Researcher: The target is a YkgJ family cysteine cluster protein from the DPANN group: MRHIPSGLCQLGWISCFGCCGHNFKDKETIAKAITKNTLEFHHHRRNNKSLVEFMNRHKDLRLAGICRNLVYDHKNGSIFCPLHPEQNKGKDHRIDHHYCDILHVCKTAFFYDLWDDKMKKDFIGFLRGKKKEGRLDWHSYSVGMANDSLLEEFEGLKWD

The starting nanobody, numbered sequentially like the target, is: EVQLVESGGGTVQPGGSLRLSCEVSGTGIDIQEMGWDRQAPGKQRELVATILDDGTIHYADSVKGRFAISRDKDKNTVYLEMNNLKPEDTAVYYCDVFYIPLGSLLLSLSWGQGTQVTVSS

Co-folded model of the target and the binder:
């Protein structure tokens, strides 16, 4: 079965890396890991190194619980994977990476794809509300998707 | 948020020298790396030299042994000493900075407006 990227990963105003790691360290430690990855990515690009060379630059798969390939786009405020097909005109370079489980879909993304349009809009509105209130950022969105806490909170609101 | 002011460009004869400087200003920024890129007419922008916060330096192969990068941490200023200049060094030179803005945990990148270096016989 071919993995189809979820719209929840890149919403335009927030991004999710919850499927790209486990045993996440604290927010500051993750940010340092993303900063290191981002500097290394820019150095590789500026030195004409290939995407394959970038993804194989370290023996360790993760730093601070997150994938070594996650980088930050400061212009758009998103954390993304340069190997992703959205970054490569549809070509999925993650299949060249032995350690990436491209078939993984988080529980929230799985249910989101099954929801009707009203439920999808309600969930997006829920997320926007949390962000507007200062209760959702790049870290809490990703962790909350990975541990299902956002799904559980949203479902709790529907029963109230 | 950050402002970069480049200076020191100009026109020189082949074999000449120039010293570029770039002062970075901004409140509460945490500078991770500073450096120089250049872009000649009709060419892609290319790396010239970088200096990391820990003092680690990288040069493009085309400038090794002729250019020297340094910085003054107290002034947040990076310098590029350019010696034995060649016509192929003619380009707009851009200062760049990788930094973490005040109140942020994540890296940002800014470039200056550029300064022209012309090496002509």
């Amino acid at each position: 079965m071919r993995h189809i990227p979820s719209g929840l990963c890149q919403l335009g105003w927030i991004s999710c890396f919850g499927c790209c790691g486990h045993n996440f360290k604290d927010k500051e430690t993750i940010a340092k890991a993303i900063t290191k990855n981002t500097l290394e990515f820019h150095h590789h690009r500026r030195n004409n190194k290939s995407l394959v060379e970038f993804m194989n630059r370290h023996k360790d798969l993760r730093l601070a619980g997150i994938c070594r390939n996650l980088v930050y786009d400061h212009k758009n405020g998103s954390i993304f994977c340069p190997l992703h097909p959205e970054q490569n005109k549809g070509k999925d370079h993650r299949i060249d990476h032995h350690y990436c489980d491209i078939l993984h879909v988080c529980k929230t993304a799985f249910f989101y794809d099954l929801w009707d349009d009203k439920m999808k809009k309600d969930f997006i509105g829920f997320l926007r509300g949390k962000k507007k209130e200062g209760r959702l950022d790049w870290h809490s969105y990703s962790v909350g998707m990975a541990n299902d806490s956002l799904l559980e909170e949203f479902e709790g609101l529907k029963w109230d | 948020e950050v402002q970069l002011v480049e200076s020191g460009g100009g026109t020189v004869q082949p074999g000449g020298s120039l010293r570029l400087s770039c002062e970075v200003s901004g409140t509460g920024i945490d500078i991770q790396e500073m450096g120089w890129d250049r872009q000649a007419p009709g060419k892609q922008r290319e790396l010239v030299a970088t200096i990391l916060d820990d003092g680690t330096i990288h040069y493009a192969d085309s400038v090794k042994g002729r250019f020297a990068i340094s910085r003054d941490k107290d002034k947040n200023t990076v310098y590029l000493e350019m010696n034995n200049l060649k016509p192929e060094d003619t380009a707009v030179y851009y200062c760049d900075v990788f930094y973490i803005p005040l109140g942020s945990l994540l890296l940002s990148l800014s470039w200056g407006q550029g300064t022209q270096v012309t090496v002509s016989s």

Modeller: Every structure and outcome here comes from computation, with no laboratory measurement behind it.

Researcher: Take L106Y/S108R, in the binder's CDR3. L106 rests against target A31, I34, Y72 and W138, and S108 against H74. Does this candidate improve the fit?

Modeller: No, predicted binding is far worse, and no reliable complex forms. Tyrosine may be too bulky for that hydrophobic pocket, though the arginine could also be responsible.

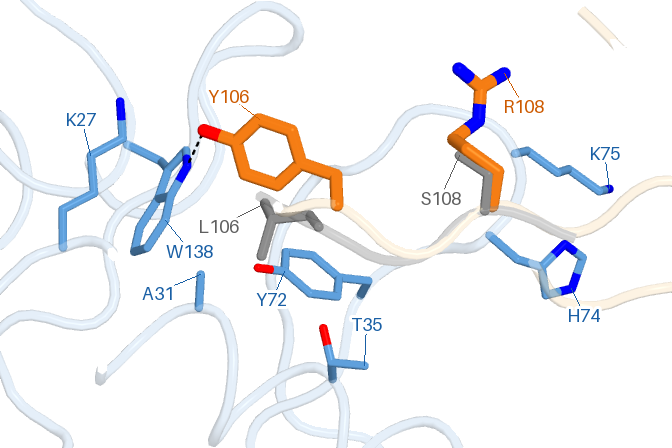
L106Y/S108R near target A31, Y72, H74 and W138, with old side chains gray, new ones orange and target residues blue. Throughout, dashed lines are the polar contacts of just the one model drawn; the text counts only contacts that most of the models share.

Researcher: In CDR1, E33 hydrogen-bonds to target H43 and forms a salt bridge with R46. CDR2's L52 and D53 make no lasting contact. Up, down or flat for E33L/L52E/D53N?

Modeller: Predicted roughly flat, so the starting design remains the parent. L33 lies against target L39, and binder H58 reaches H43. That packing may offset the lost polar bonds.

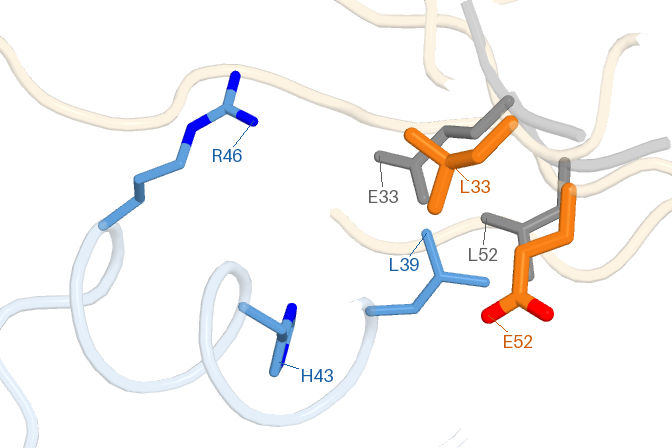
E33L and L52E with target L39, H43 and R46.

Researcher: CDR3's L105 touches target K27, E28, A31 and W138. Would binding stay the same with L52A/L105R/L106I?

Modeller: No, it is predicted to fall sharply, with no dependable pose. Arginine might be repelled by target K27, and isoleucine's early branch might suit the pocket poorly.

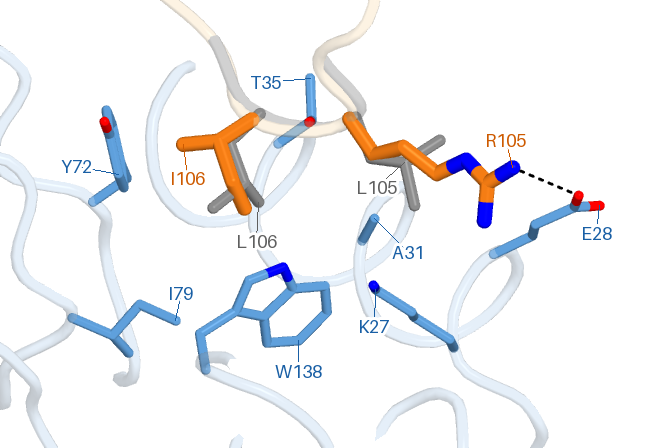
L105R and L106I with target K27, E28, A31, Y72 and W138.

Researcher: F98, also in CDR3, sits against target L39 and H42. Does F98W/L105V make a better match?

Modeller: No, computed binding worsens greatly and the placement is uncertain. Tryptophan could crowd the target helix, or valine could fall short of leucine's partners.

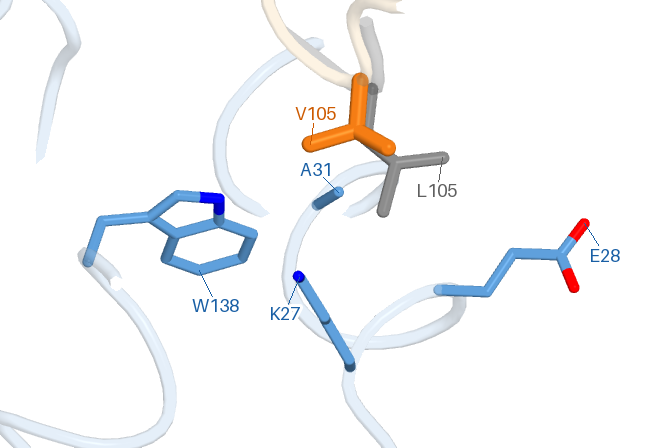
L105V with target K27, E28, A31 and W138.

Researcher: E33D/L105A/L106V shortens the acid facing target R46 and both leucines near W138. Which way does binding go?

Modeller: Far down in the prediction, without a trustworthy complex. Trimming neighbouring leucines probably leaves a gap, although the shorter acid may contribute.

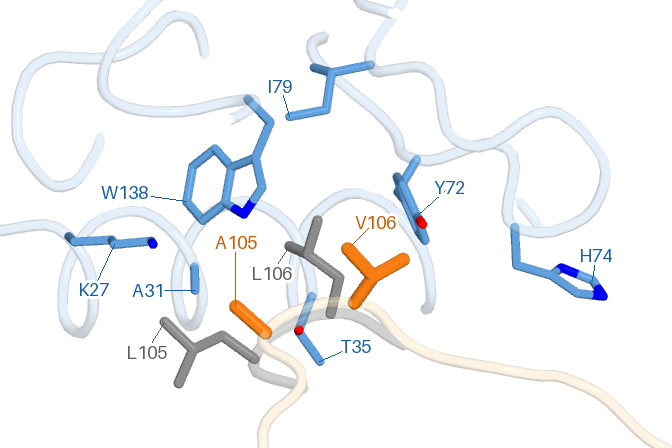
L106V and L105A overlaid on the parent's pose, near target K27, A31, Y72 and W138.

Researcher: CDR2's T50 grazes target R46, while CDR3's D96 forms a salt bridge with it. Would T50K/D96W/L105S leave binding unchanged?

Modeller: No, a steep drop is predicted, with no settled pose. Removing an acid and adding a lysine beside R46 is plausibly unfavorable, but L105 changes too.

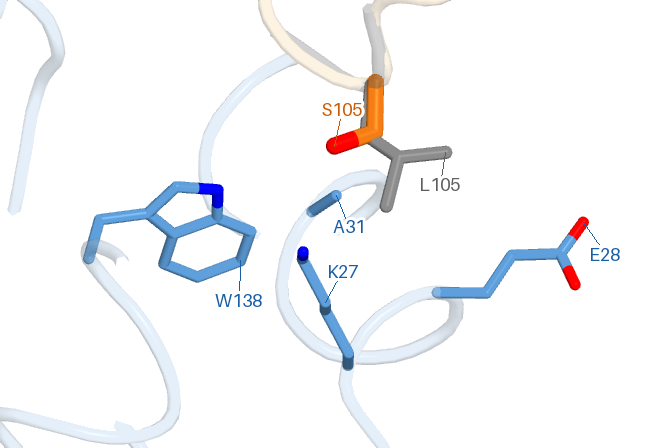
L105S with target K27, E28, A31 and W138.

Researcher: L52E/F98Y changes a residue with no regular partner and adds a hydroxyl to the ring against target L39 and H42. Does complementarity improve?

Modeller: No, predicted binding is about the same, and the parent stays. Y98 keeps both contacts and hydrogen-bonds to target R46, while E52 just brushes H43. The site seems to tolerate a polar ring.

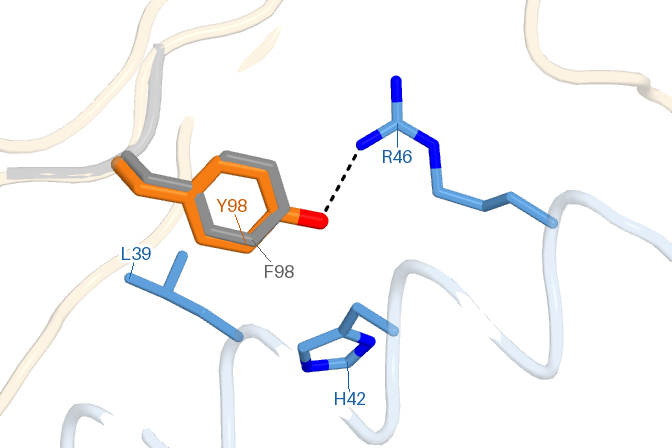
F98Y with target L39, H42 and R46.

Researcher: L105N/L106I replaces both leucines lying against target A31 and W138. Up, down or flat?

Modeller: Down, by a wide predicted margin, and the binder finds no convincing position. L106I again accompanies a loss, but without asparagine's separate effect I cannot assign blame.

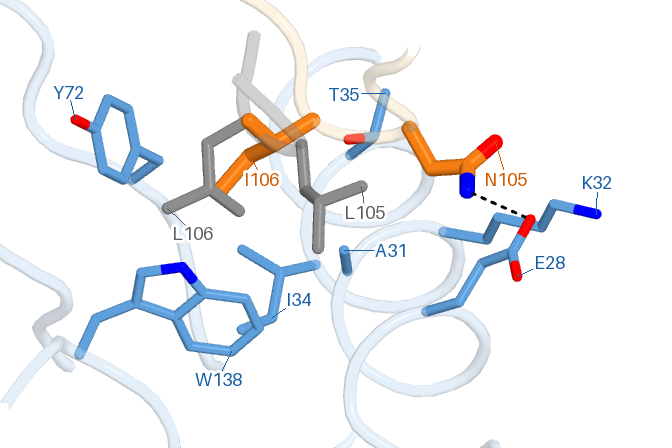
L105N and L106I with target E28, A31, I34, Y72 and W138.

Researcher: CDR3's L107 lies along target T35, T38 and L39, near F98's contacts with L39 and H42. Would binding hold steady with F98H/L107V?

Modeller: No, it is predicted to increase, and this becomes the parent. H98 keeps L39 and hydrogen-bonds to H42. V107 keeps T35 and T38 but leaves L39, and binder L109 stops packing against H74. The new bond or a less crowded helix face may explain the gain; the swaps are not separated.

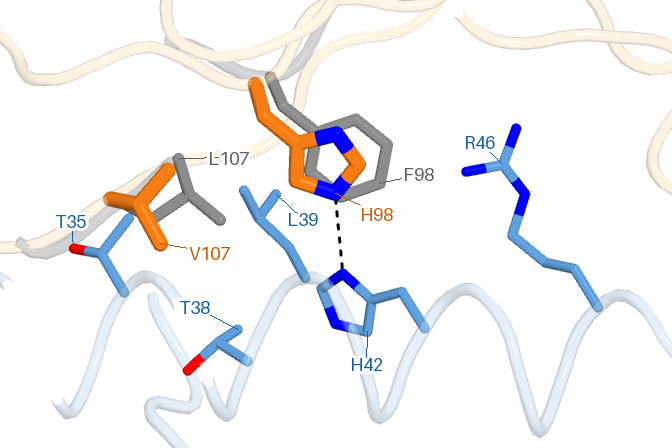
L107V and F98H with target T35, T38, L39 and H42.

Researcher: V107 now covers those target threonines, and L109's backbone hydrogen-bonds to target H74. Does V107A/L109E fit better?

Modeller: No, modelled binding is much poorer, with no reliable arrangement. Alanine probably covers too little of the helix, or the site may disfavor glutamate at 109.

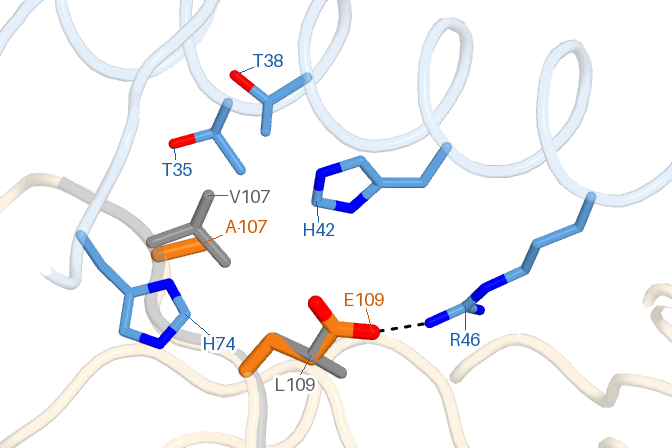
V107A and L109E with target T35, T38, H42 and H74.

Researcher: H98F/Y99W/V107L reverses the swaps facing target H42 and the threonines, and enlarges CDR3's Y99, which has no stable contact. Which direction?

Modeller: Sharply down in the prediction, with no credible pose. This is the starting design plus Y99W, and that design does dock, which implicates tryptophan. Contacts don't explain why; perhaps it disturbs the loop's shape.

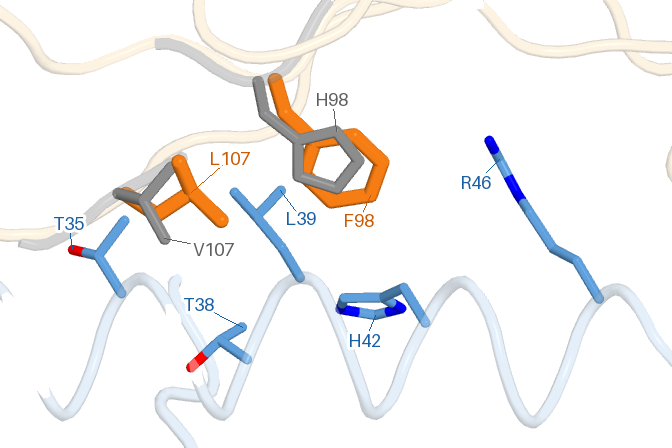
V107L and H98F with target T35, T38, L39 and H42.

Researcher: H98Q/V107L/S108D changes the residues meeting target H42, the threonines and H74. Would binding remain as it is?

Modeller: No, it is expected to decrease greatly, and the pose is unresolved. The starting design accommodates L107, so losing the ring at 98 or adding charge at 108 is the likelier cause.

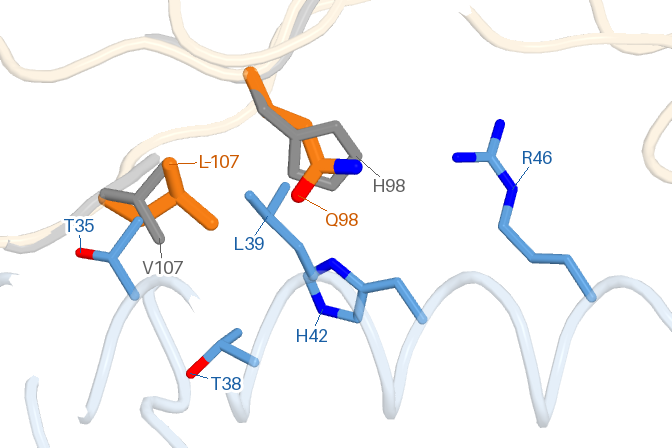
V107L and H98Q with target T35, T38, L39 and H42.

Researcher: In this parent, L105 touches target K27, E28 and A31, S108 touches H74, and L109 holds H74 through its backbone. Does L105D/S108Y/L109Y improve the interface?

Modeller: Yes, predicted binding improves, making this the parent, with H98 and V107 retained. D105 forms a salt bridge with K27 and both packs against and hydrogen-bonds to W138, though it approaches the like-charged D137. Y108 rests on H74. Y109 keeps the backbone bond and spreads over H42, H74 and K75, while binder L106 gains I79. Charge pairing and broader aromatic contact may both help. Unlike earlier replacements at 105, aspartate complements the lysine's charge.

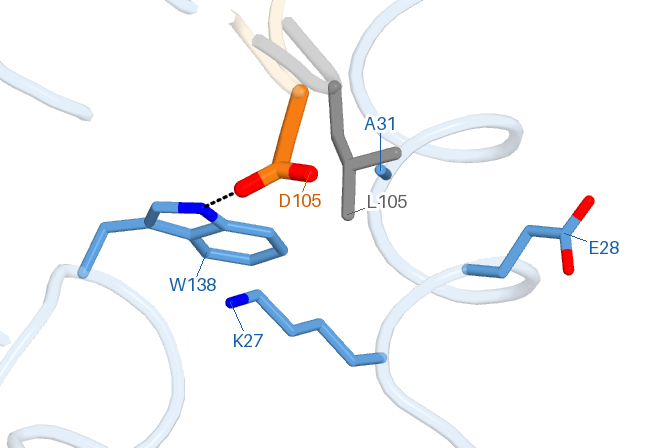
L105D with target K27, E28, A31 and W138.

Researcher: CDR3's I100 skims target T35, L106 fills its pocket, and V107 meets T35 and T38. Up, down or flat for I100A/L106G/V107T?

Modeller: Predicted far down, without a believable complex. All three reduce hydrophobic surface, and glycine probably empties the pocket while loosening the loop.

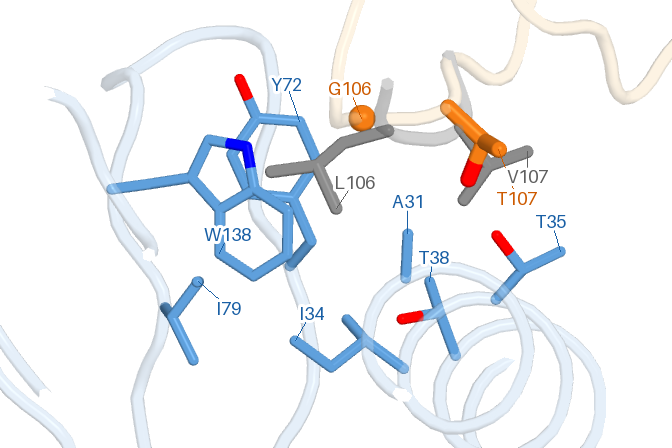
V107T and L106G overlaid on the parent's pose, near target I34, T35, T38, Y72 and W138.

Researcher: L106M/Y108W changes that pocket residue and the ring against target H74. Would binding stay level?

Modeller: Yes, approximately, in the prediction, so the parent is kept. M106 loses target A31 but holds I34, Y72, I79 and W138, and W108 still meets H74. Flexible, nonpolar methionine seems able to stand in for leucine.

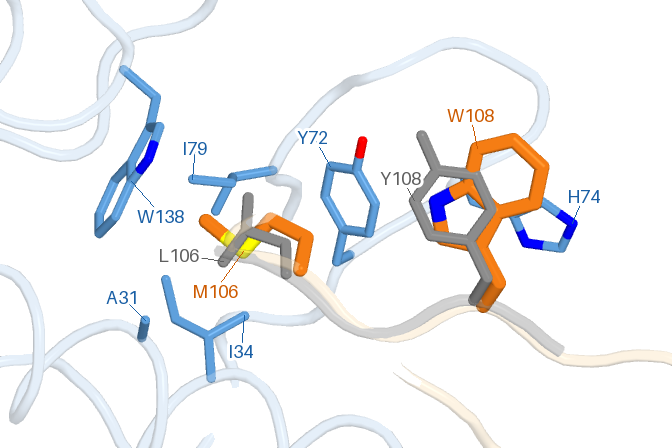
L106M and Y108W with target I34, Y72, H74, I79 and W138.

Researcher: D96W/Y108F replaces an acid paired with target R46 and removes the hydroxyl from the ring on H74. Is the match better?

Modeller: No, computed binding is far worse. W96 packs against R46 without a salt bridge, and F108 touches Y72 and H74. Binder H98 gains a hydrogen bond to R46, but Q32 loses target T35, and E33 loses L39 and its bond to H43. I suspect the bulky, uncharged W96 most, though it is not isolated.

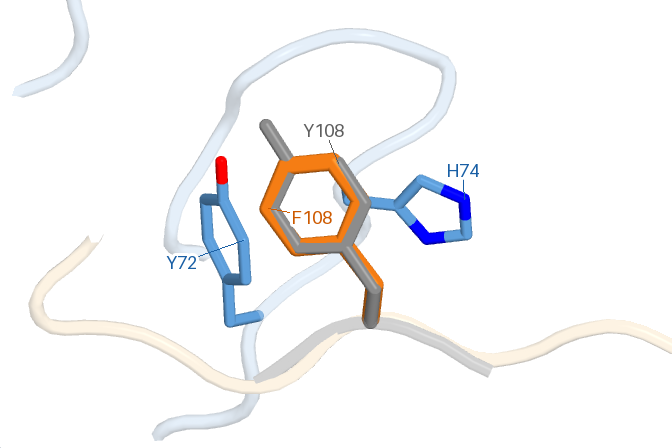
Y108F with target Y72 and H74.

Researcher: D96T/I100V/L106T alters the same acid, the light contact with target T35, and the pocket leucine. Which way does it move?

Modeller: Steeply down in the prediction, with no dependable placement. Threonine cannot supply the charge for R46, and is probably too small and polar for the pocket.

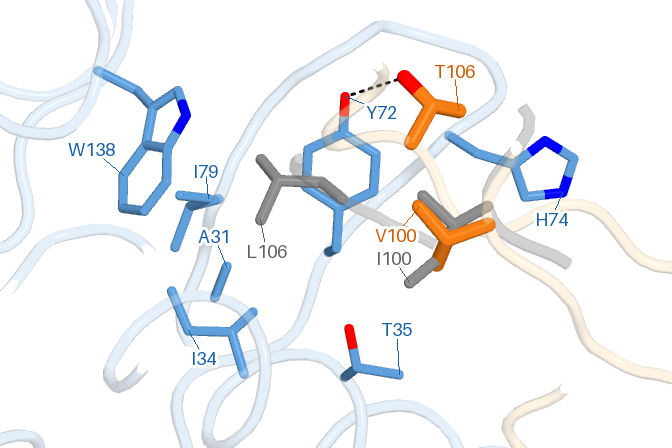
L106T and I100V with target A31, I34, T35, Y72 and W138.

Researcher: D105 engages target K27 and W138, V107 the threonines, and Y109 H42, H74 and K75. Would binding be unchanged with D105L/V107L/Y109L?

Modeller: No, it is predicted to decrease. L105 returns to K27, E28 and A31 without the polar bonds, L107 regains L39, and L109 keeps only the backbone bond. Binder Q32 loses T35 and L106 loses I79. Since Y108 remains, it apparently cannot sustain the gain without the other three residues together in their parent form being at least partly kept.

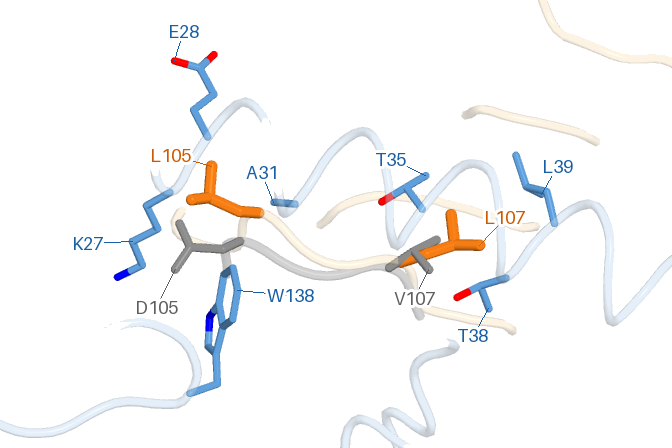
D105L and V107L with target K27, A31, T35, L39 and W138.

Researcher: Which design is best overall?

Modeller: The one carrying F98H/L105D/L107V/S108Y/L109Y: EVQLVESGGGTVQPGGSLRLSCEVSGTGIDIQEMGWDRQAPGKQRELVATILDDGTIHYADSVKGRFAISRDKDKNTVYLEMNNLKPEDTAVYYCDVHYIPLGSDLVYYSWGQGTQVTVSS

Its predicted binding is far better than the starting design's, and its modelled interface is moderately confident.

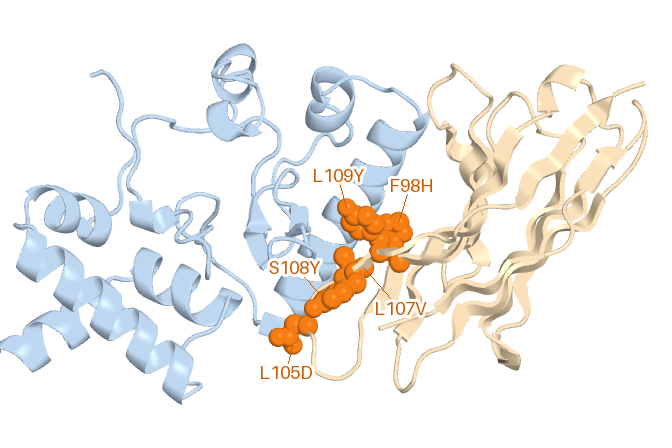
The final complex, with the target pale blue, the binder pale orange and side chains that differ from the start as orange spheres.

Researcher: What does this target want from a binder?

Modeller: The predictions favor an interface carried mainly by CDR3. Binder position 106 suits leucine or methionine, in the pocket lined by target I34, Y72, I79 and W138. Around it, they favor aspartate at 105 for K27 and W138, valine at 107 for T35 and T38, and aromatics at 108 and 109 around H74. Position 98 suits a modest ring against L39 and H42, with histidine in the best design. Target R46 is met by binder D96, framework D37 and E33, of which E33 appears replaceable.

They disfavor removing the acid at 96, tryptophan at 99, and tiny, beta-branched or aromatic residues at 106. Candidates with alanine or threonine at 107, or acids at 108 or 109, also fare poorly. Because swaps come in groups, most of these preferences are inferences from combinations.